# Editing a minibinder against YycO

The target is YycO, from Bacillales.

Target sequence: MGGNSSNEKKSHYLNAKKLNKKIKKGHFFYTPSSTYGANHGHVGLFYSKTAIVESVPGSGVRRISVSKRRVDNKGAVLKSVTVSTKKRDAAANWANSRVGKDKYSTNFFNNRTTSHYGDKNCSKLIWSAYKLKAHIDLDNDKGKGVYPRDIRDSKLTKKVATI

Starting binder sequence: DIWDEIAKELERIAKKYKKDGIFIQLAFLSRLEKNLGIPEFKAKGVTKEMAEDLEKLASKMSIEEQKELVKELRKAYFYQ

The two are predicted to dock like this:
């Protein structure tokens, strides 16, 4: 899972001026995102105030400018992970190390047990970054899969802003 | 394990028919729902050959595994 919402007329650029003071390395965004009428959502990790690292169809793990990223008009949020800045920095650095190396996978239903370094969907990237570098589980329900909404709703995160 | 086998086979099927992985997962969801006798997602554009490959994969799963995957796929795609 990963990609823009299904309709550009129902989306807007993430880069509102009011958000630039609130974005920090290791923060992430969630946006509603649909494919074939199915709303799977999407998450992407901020490498900096100006760069996002995310896993998306076609590109796999990519780095893209914040100024070029669109999110859905309703339901997009900026989130922080409640660990130290050092751990957020390390997680973001790890995710960035995967740029151009890991391909996209639609496997979310058992991605808790798959390799951190293999093909991955959008939520697996963020989950693995924080699992490896902060030793936390952003998805602590008992399911087999890590979904974008699980990352959004993790008790180990807090809302920073509506996007 | 069975979940890794299922994930790899769904990706192989997506490549075989040159379809998006999400398309194939939704087609598989529809097949499992049909097998379980529950309301099914209406998957359009599924050929006979594609359906046969998906049925073969489903036949490798127990009923409980099929129920679990339906729950996961519905959660992923249709829950808020």
């Amino acid at each position: 899972m990963g990609g823009n919402s299904s309709n550009e007329k129902k989306s807007h650029y993430l880069n509102a001026k009011k958000l630039n003071k609130k974005i920090k390395k290791g923060h992430f965004f969630y946006t509603p995102s649909s494919t074939y009428g199915a709303n799977h959502g999407h998450v992407g990790l901020f490498y900096s105030k100006t760069a996002i690292v995310e896993s998306v169809p076609g590109s796999g793990v990519r780095r893209i400018s914040v100024s070029k990223r669109r999110v859905d008009n309703k339901g997009a949020v900026l989130k922080s992970v409640t660990v130290s800045t050092k751990k957020r920095d390390a997680a973001a650095n790890w995710a960035n190390s995967r740029v151009g190396k890991d391909k996209y996978s639609t496997n979310f239903f058992n991605n808790r047990t798959t390799s951190h370094y293999g093909d991955k969907n959008c939520s697996k990237l963020i989950w693995s970054a924080y699992k490896l570098k902060a030793h936390i589980d952003l998805d602590n329900d008992k399911g087999k899969g890590v979904y974008p909404r699980d990352i959004r709703d993790s008790k180990l995160t807090k809302k920073v802003a509506t996007i | 394990d069975i979940w890794d086998e299922i994930a790899k086979e769904l990706e192989r099927i997506a490549k075989k028919y040159k379809k998006d992985g999400i398309f194939i997962q939704l087609a598989f969801l529809s097949r499992l729902e049909k097998n379980l006798g529950i309301p099914e997602f209406k998957a359009k554009g599924v050929t006979k050959e594609m359906a046969e490959d998906l049925e073969k994969l489903a036949s490798k799963m127990s009923i409980e595994e099929q129920k679990e995957l339906v729950k996961e796929l519905r959660k992923a795609y249709f829950y808020q």

All structures and outcomes here are computed predictions, with nothing measured in a laboratory.

## Helix 4 and the binder's tail

The first variant is Gly21Arg+Lys75Gln+Tyr77Lys. In the starting binder, Gly21 grazes target Thr106, while Lys75 forms a salt bridge with target Asp141 and contacts Tyr147 and Arg149. Binder Tyr77, in the tail after helix 4, rests against target Ala38, His40 and Phe108 and shares a backbone hydrogen bond with Asn39.

The modelled interface deteriorates sharply, and the binder can no longer be placed reliably. Losing both an aromatic ring and a salt bridge could be responsible, but no single edit can be blamed.

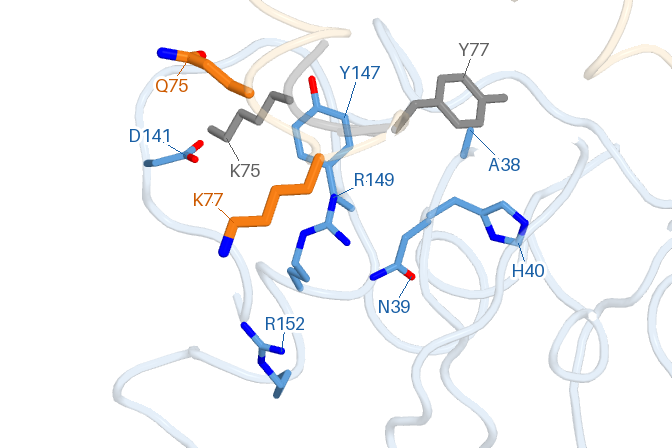
Tyr77Lys and Lys75Gln, laid onto the earlier design's pose, with old side chains in gray, new ones in orange and target residues including His40, Asp141 and Tyr147 in blue. Dashes in these pictures mark polar contacts in a single prediction; the description keeps to bonds found in a majority of the models.

Phe41Tyr+Leu73Met changes a binder loop residue that brushes target Tyr36 and a helix 4 residue lying against target Phe108. The pair is expected to enhance affinity and becomes the best design so far. Met73 keeps the same partner, while Tyr41 hydrogen-bonds to the backbone of target Tyr36. The added hydroxyl is a plausible source of the gain, though the edits are not separated here.

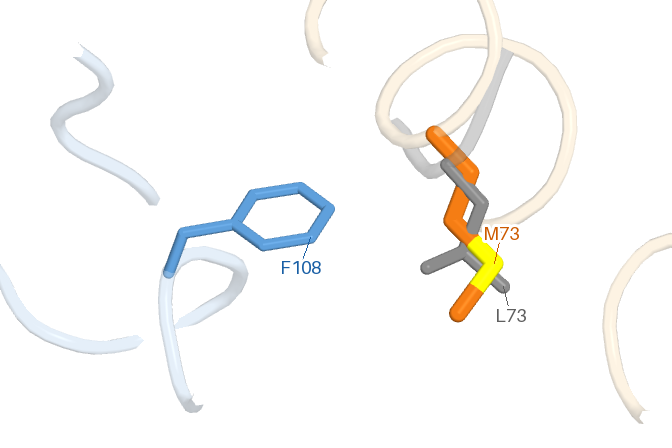
Leu73Met beside target Phe108.

Tyr77Gly removes the ring that lies against target Ala38, His40 and Phe108. This variant is expected to be a much weaker binder. Glycine makes only glancing contacts, and although binder Phe78 picks up target His40 and Phe108, binder Lys75 and Ala76 lose contacts. In this sequence, the tyrosine seems to hold the end of helix 4 in place.

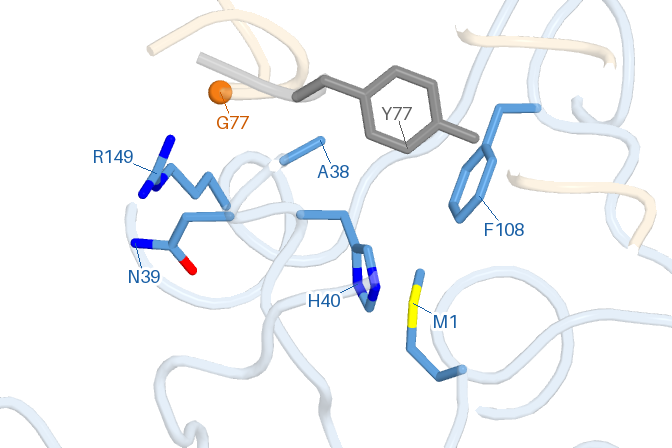
Tyr77Gly near target Ala38, Asn39, His40 and Phe108.

Ala43Glu+Tyr77Gly combines the same ring removal with an edit at a loop position that has no stable target contact. Again the modelled interface deteriorates greatly. Glu43 finds no partner, and Gly77 keeps the backbone bond to target Asn39 without the ring's packing. That bond alone appears insufficient here.

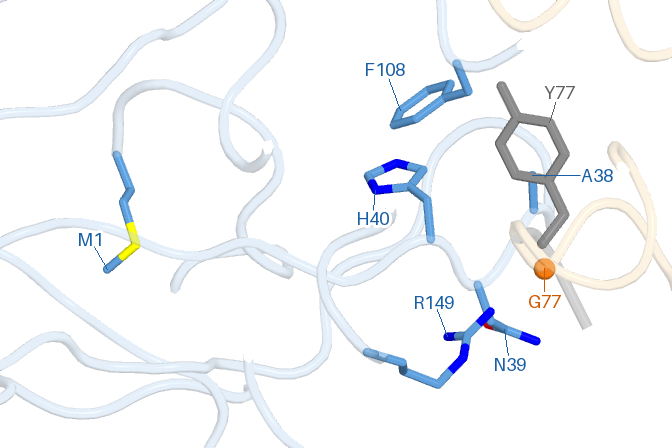
Tyr77Gly with target Asn39, His40, Phe108 and Arg149.

## Around target Tyr36 and Phe108

Leu26Phe enlarges a helix 2 side chain that sits against target Tyr36 and Ala38. The edit is expected to reduce affinity substantially. Phenylalanine touches the same residues, but binder Asp20 loses its hydrogen bond to target Tyr36, and binder Phe78 leaves target Ala38. The rigid ring probably crowds a spot that suits leucine.

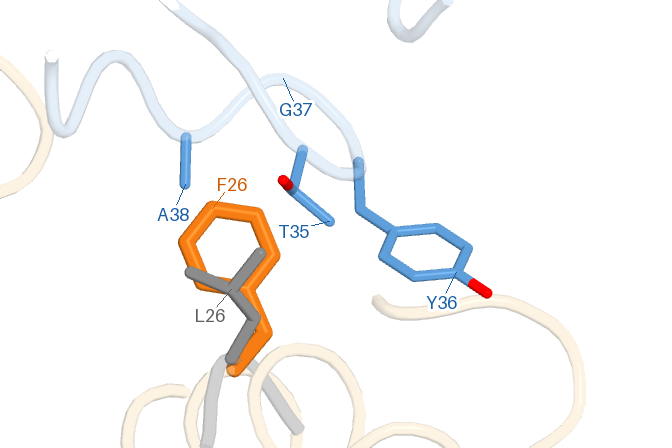
Leu26Phe beside target Thr35, Tyr36, Gly37 and Ala38.

Met73Phe puts a ring where methionine meets target Phe108. Predicted affinity is essentially unchanged, so Met73 stays. Phe73 reaches both Phe108 and Phe109 of the target, and binder Trp3 also gains contact with the latter. There seems to be room for a larger hydrophobic group, but extra contacts need not bring an advantage.

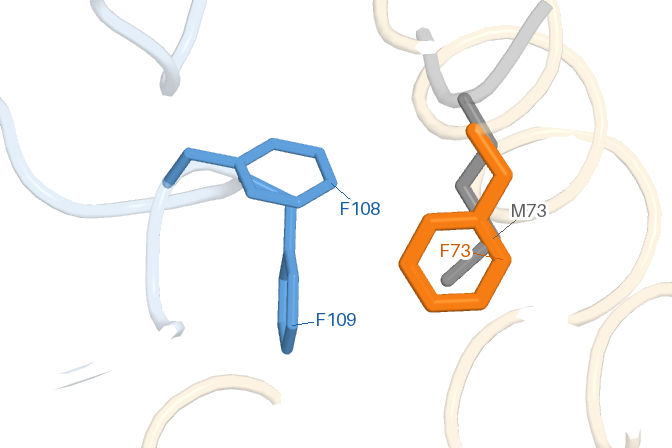
Met73Phe with target Phe108 and Phe109.

Asp20Leu+Tyr77Gly replaces a loop aspartate that hydrogen-bonds to target Tyr36, along with the tail ring that meets target Ala38, His40 and Phe108. A far weaker binder is expected. Both new residues only skim the target, and binder Leu26 loses contact with target Tyr36. Leucine's side chain cannot replace the hydrogen bond, but its share of the loss is unclear because Tyr77Gly is already costly alone.

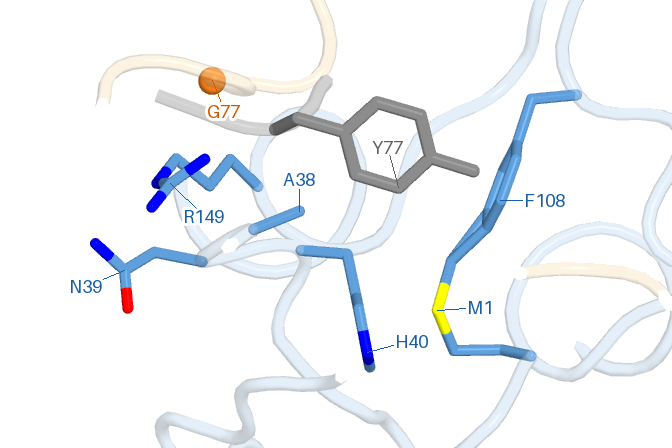
Tyr77Gly among target Ala38, Asn39, His40 and Arg149.

## Beside target Arg149

Tyr79Glu alters a tail residue whose backbone hydrogen-bonds to target Arg149. The modelled interface holds about steady, and the edit is not kept. Glu79 makes the same bond and adds no salt bridge, as fits a contact that depends little on the side chain.

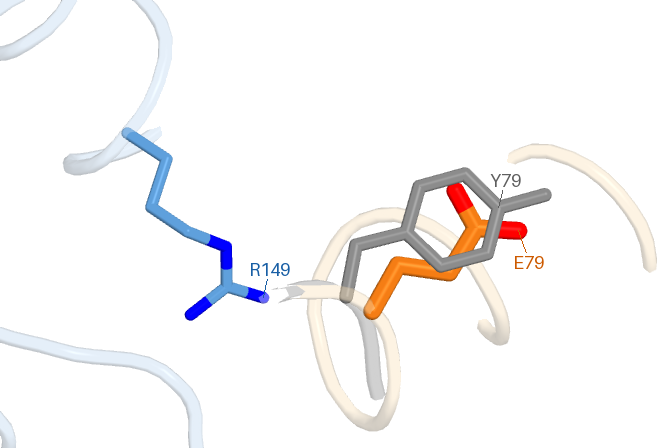
Tyr79Glu beside target Arg149.

Met73Leu+Tyr79Arg restores the original residue facing target Phe108 and puts a positive charge at the position bonded to target Arg149. Little change in affinity is expected, and neither edit is carried forward. Leu73 still meets target Phe108. Arg79 forms salt bridges with target Asp141 and Asp150 but also lies against the positive Arg149, so attraction and repulsion may cancel. The two edits could also offset each other.

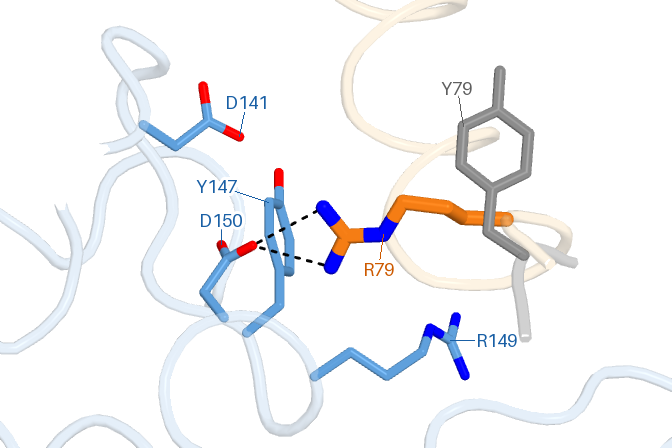
Tyr79Arg with target Asp141, Tyr147, Arg149 and Asp150.

## Target Phe109 and Asn39

Asp1Thr+Ile6Phe changes the binder's first residue, which grazes target Asn110, and a helix 1 residue resting on target Phe109. The modelled interface deteriorates. Neither replacement keeps a stable target contact, and binder Ala7 loses target Asn107. A poor fit of the ring at position 6 is plausible, although Thr1 may contribute.

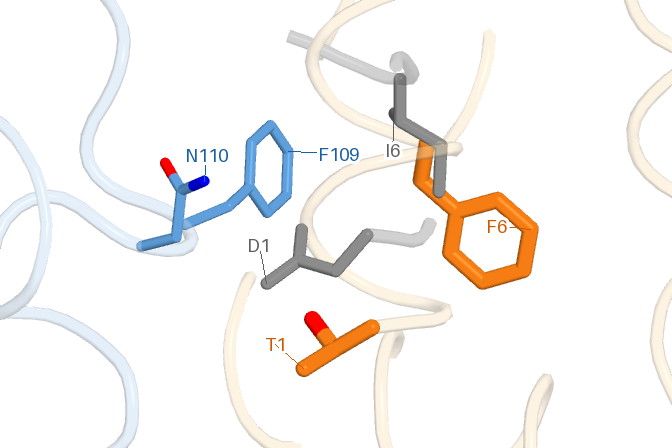
Ile6Phe and Asp1Thr near target Phe109 and Asn110.

Next is Lys67Arg+Tyr77Gly+Tyr79His. Binder Lys67, in helix 4, has no lasting target contact; Tyr77 lies against target Ala38, His40 and Phe108; and the Tyr79 backbone bonds to target Arg149. This variant is expected to be a stronger binder and becomes the best design so far.

Gly77 keeps the backbone bond to target Asn39, His79 lightly touches target Gly37 and Ala38, and Arg67 has no steady partner. Binder Phe78 now lies against target Met1, His40, Phe108 and Tyr147, and binder Glu72 gains a bond to the backbone of target Lys144. The tail appears to have rearranged, helped by glycine's flexibility. Since the earlier Tyr77Gly variants fare badly, the benefit presumably depends on His79, Arg67 or both.

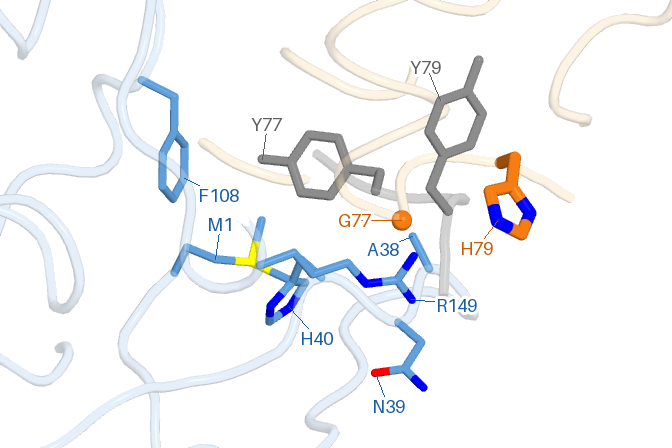
Tyr77Gly and Tyr79His with target Ala38, Asn39, His40, Phe108 and Arg149.

Met73Leu now comes alone, in a design where the methionine rests on target Phe109. It is expected to reduce affinity sharply. Leucine hardly reaches that ring, and binder Glu72 loses its bonds to the backbone of target Lys144 and Gly145. Leucine is tolerated alongside Arg79 in the earlier design, so methionine's longer, flexible chain may matter especially in the new arrangement.

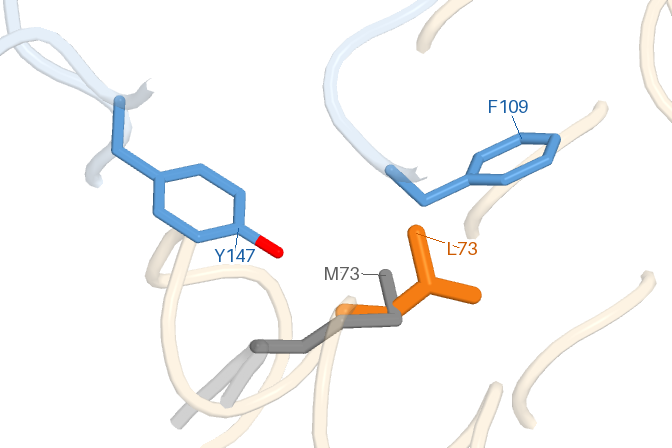
Met73Leu near target Phe109 and Tyr147.

Ile6Ala trims another side chain that lies on target Phe109. The result is expected to be a weaker binder. Alanine still touches the ring, and binder Phe28 joins it, but a methyl group probably buries less of that surface. Together with the Phe6 variant, this suggests a preference for a medium-sized aliphatic residue.

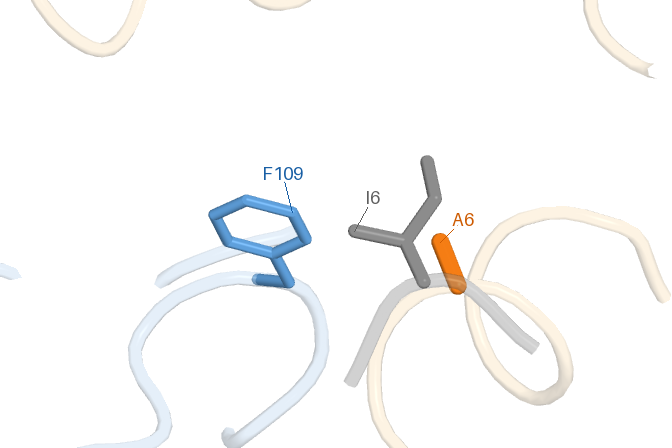
Ile6Ala beside target Phe109.

Gly77Tyr returns tyrosine to a position now attached only by its backbone bond to target Asn39. The modelled interface deteriorates, so Gly77 stays. The ring regains target Ala38, His40 and Phe108, but binder Ile22 loses target Met1 and Thr106, and binder Glu72 loses its bond to target Lys144. This reversal isolates a benefit of glycine in the present sequence. Tyrosine may pull the binder toward its earlier arrangement, which appears to suit the earlier sequence better.

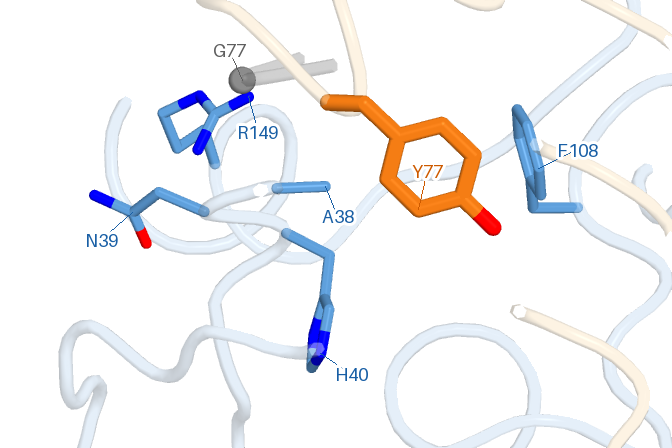
Gly77Tyr with target Ala38, Asn39, His40 and Phe108.

## The target's Phe108, Phe109 and Tyr147 rings

Ala7Leu+Glu72Asp+Phe78Tyr spans helix 1, helix 4 and the tail. Binder Ala7 grazes target Asn107, Phe109 and Asn110. Binder Glu72 touches target Gly143 and Tyr147 and bonds to the backbone of Lys144 and Gly145, while binder Phe78 meets target Met1, His40, Phe108 and Tyr147.

Together the edits are expected to reduce affinity greatly. Leu7 settles against target Asn107 and Phe109, but Asp72 makes only a bond from its backbone to target Tyr147, and Tyr78 retains only target Phe108. Aspartate may be too short, and the added hydroxyl may fit poorly, but their effects cannot be separated.

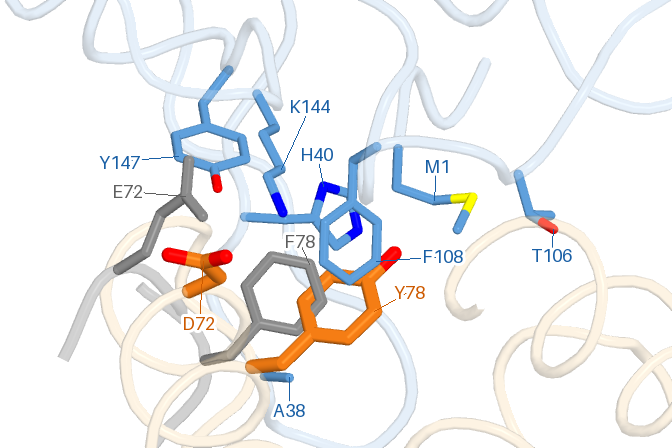
Phe78Tyr and Glu72Asp with target His40, Phe108, Lys144 and Tyr147.

Leu69His swaps a helix 4 leucine lying on target Phe109 for a polar ring. The modelled interface improves, making this the best design so far. His69 keeps the same partner, binder Trp3 gains target Phe109, and binder Ile22 gains target Phe108. Binder Gln25 gives up a hydrogen bond to target Thr106 and makes one to the Phe108 backbone. The flat imidazole may let its neighbors settle more favorably, though its own contact does not explain the gain.

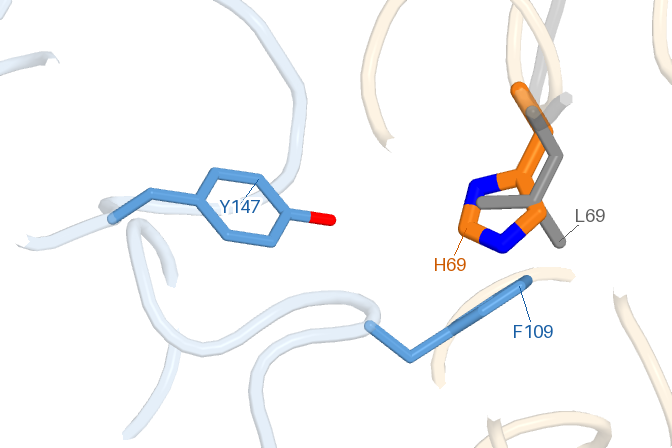
Leu69His near target Phe109 and Tyr147.

Phe78Glu puts a carboxylate in place of the ring nestled against target His40, Phe108 and Tyr147. A much weaker binder is expected. Glu78 makes a backbone bond to target Asn39 but none of the old packing, and the contacts just gained by binder Trp3, Ile22 and Gln25 disappear. A charged group is probably a poor match for this aromatic patch.

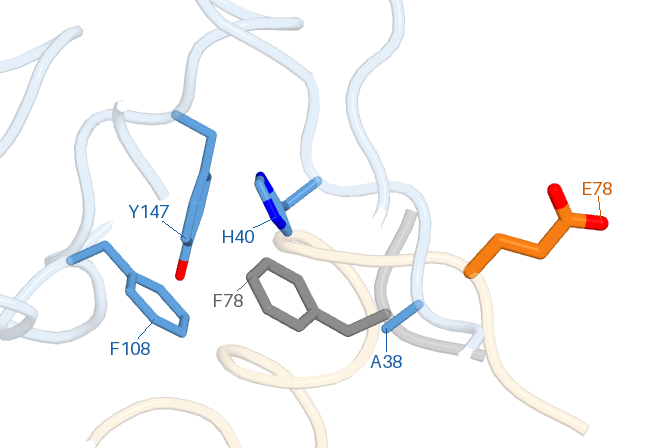
Phe78Glu with target Ala38, His40, Phe108 and Tyr147.

Ala7Val+Phe78Leu enlarges a residue touching target Phe109 and makes the ring facing target His40, Phe108 and Tyr147 an aliphatic group. The modelled interface deteriorates markedly. Val7 adds target Asn107, while Leu78 trades target Tyr147 for Met1. Hydrophobicity alone may be insufficient at position 78. However, binder Ile6 loses target Phe109 in both variants that enlarge Ala7, so crowding in helix 1 could also matter.

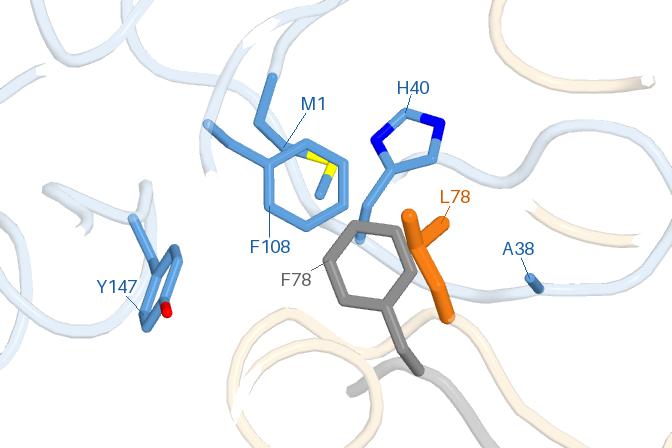
Phe78Leu with target Met1, His40, Phe108 and Tyr147.

## The whole interface

The best design overall carries Phe41Tyr+Lys67Arg+Leu69His+Leu73Met+Tyr77Gly+Tyr79His. It is expected to be a much stronger binder than the starting design, and its interface is predicted with confidence.

Final binder sequence: DIWDEIAKELERIAKKYKKDGIFIQLAFLSRLEKNLGIPEYKAKGVTKEMAEDLEKLASKMSIEEQREHVKEMRKAGFHQ

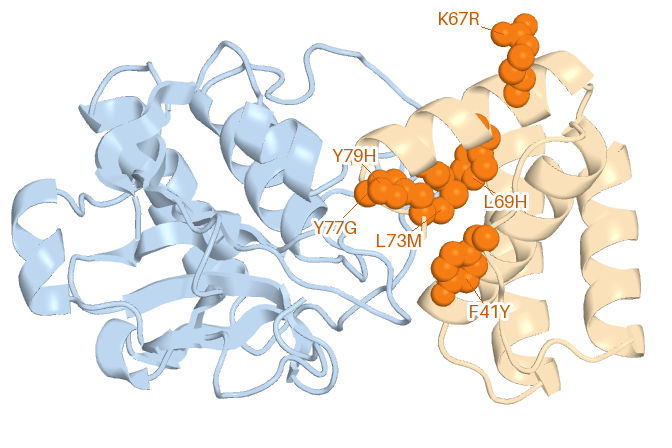
The final complex, with the target in pale blue, the binder in pale orange and side chains that differ from the start as orange spheres.

The predictions favor a binder that fits closely around YycO's aromatic loop residues. Target Phe109 is covered by binder Trp3, Ile6, Ala7, Leu10, Phe28 and His69. Here the preferred choices are a medium aliphatic side chain at 6, histidine over leucine at 69, methionine over leucine at nearby 73 and possibly a small residue at 7. Target Tyr36 is met by binder Asp20, Phe23 and Leu26, with Tyr41 supplying a hydrogen bond to its backbone.

Target His40, Phe108 and Tyr147 appear to need an aromatic ring from the binder's tail. Phe78 provides it, next to a glycine at 77 that is favored only in the company of Arg67 and His79. Binder Gln25 and Glu72 add polar side chains long enough to reach the target's backbone.

The predictions argue against phenylalanine at binder position 26, alanine at 6 and a negative charge at 78. On the less certain evidence of combined edits, they also discourage shortening Glu72, enlarging Ile6 or Ala7, and replacing Phe78 with leucine or tyrosine.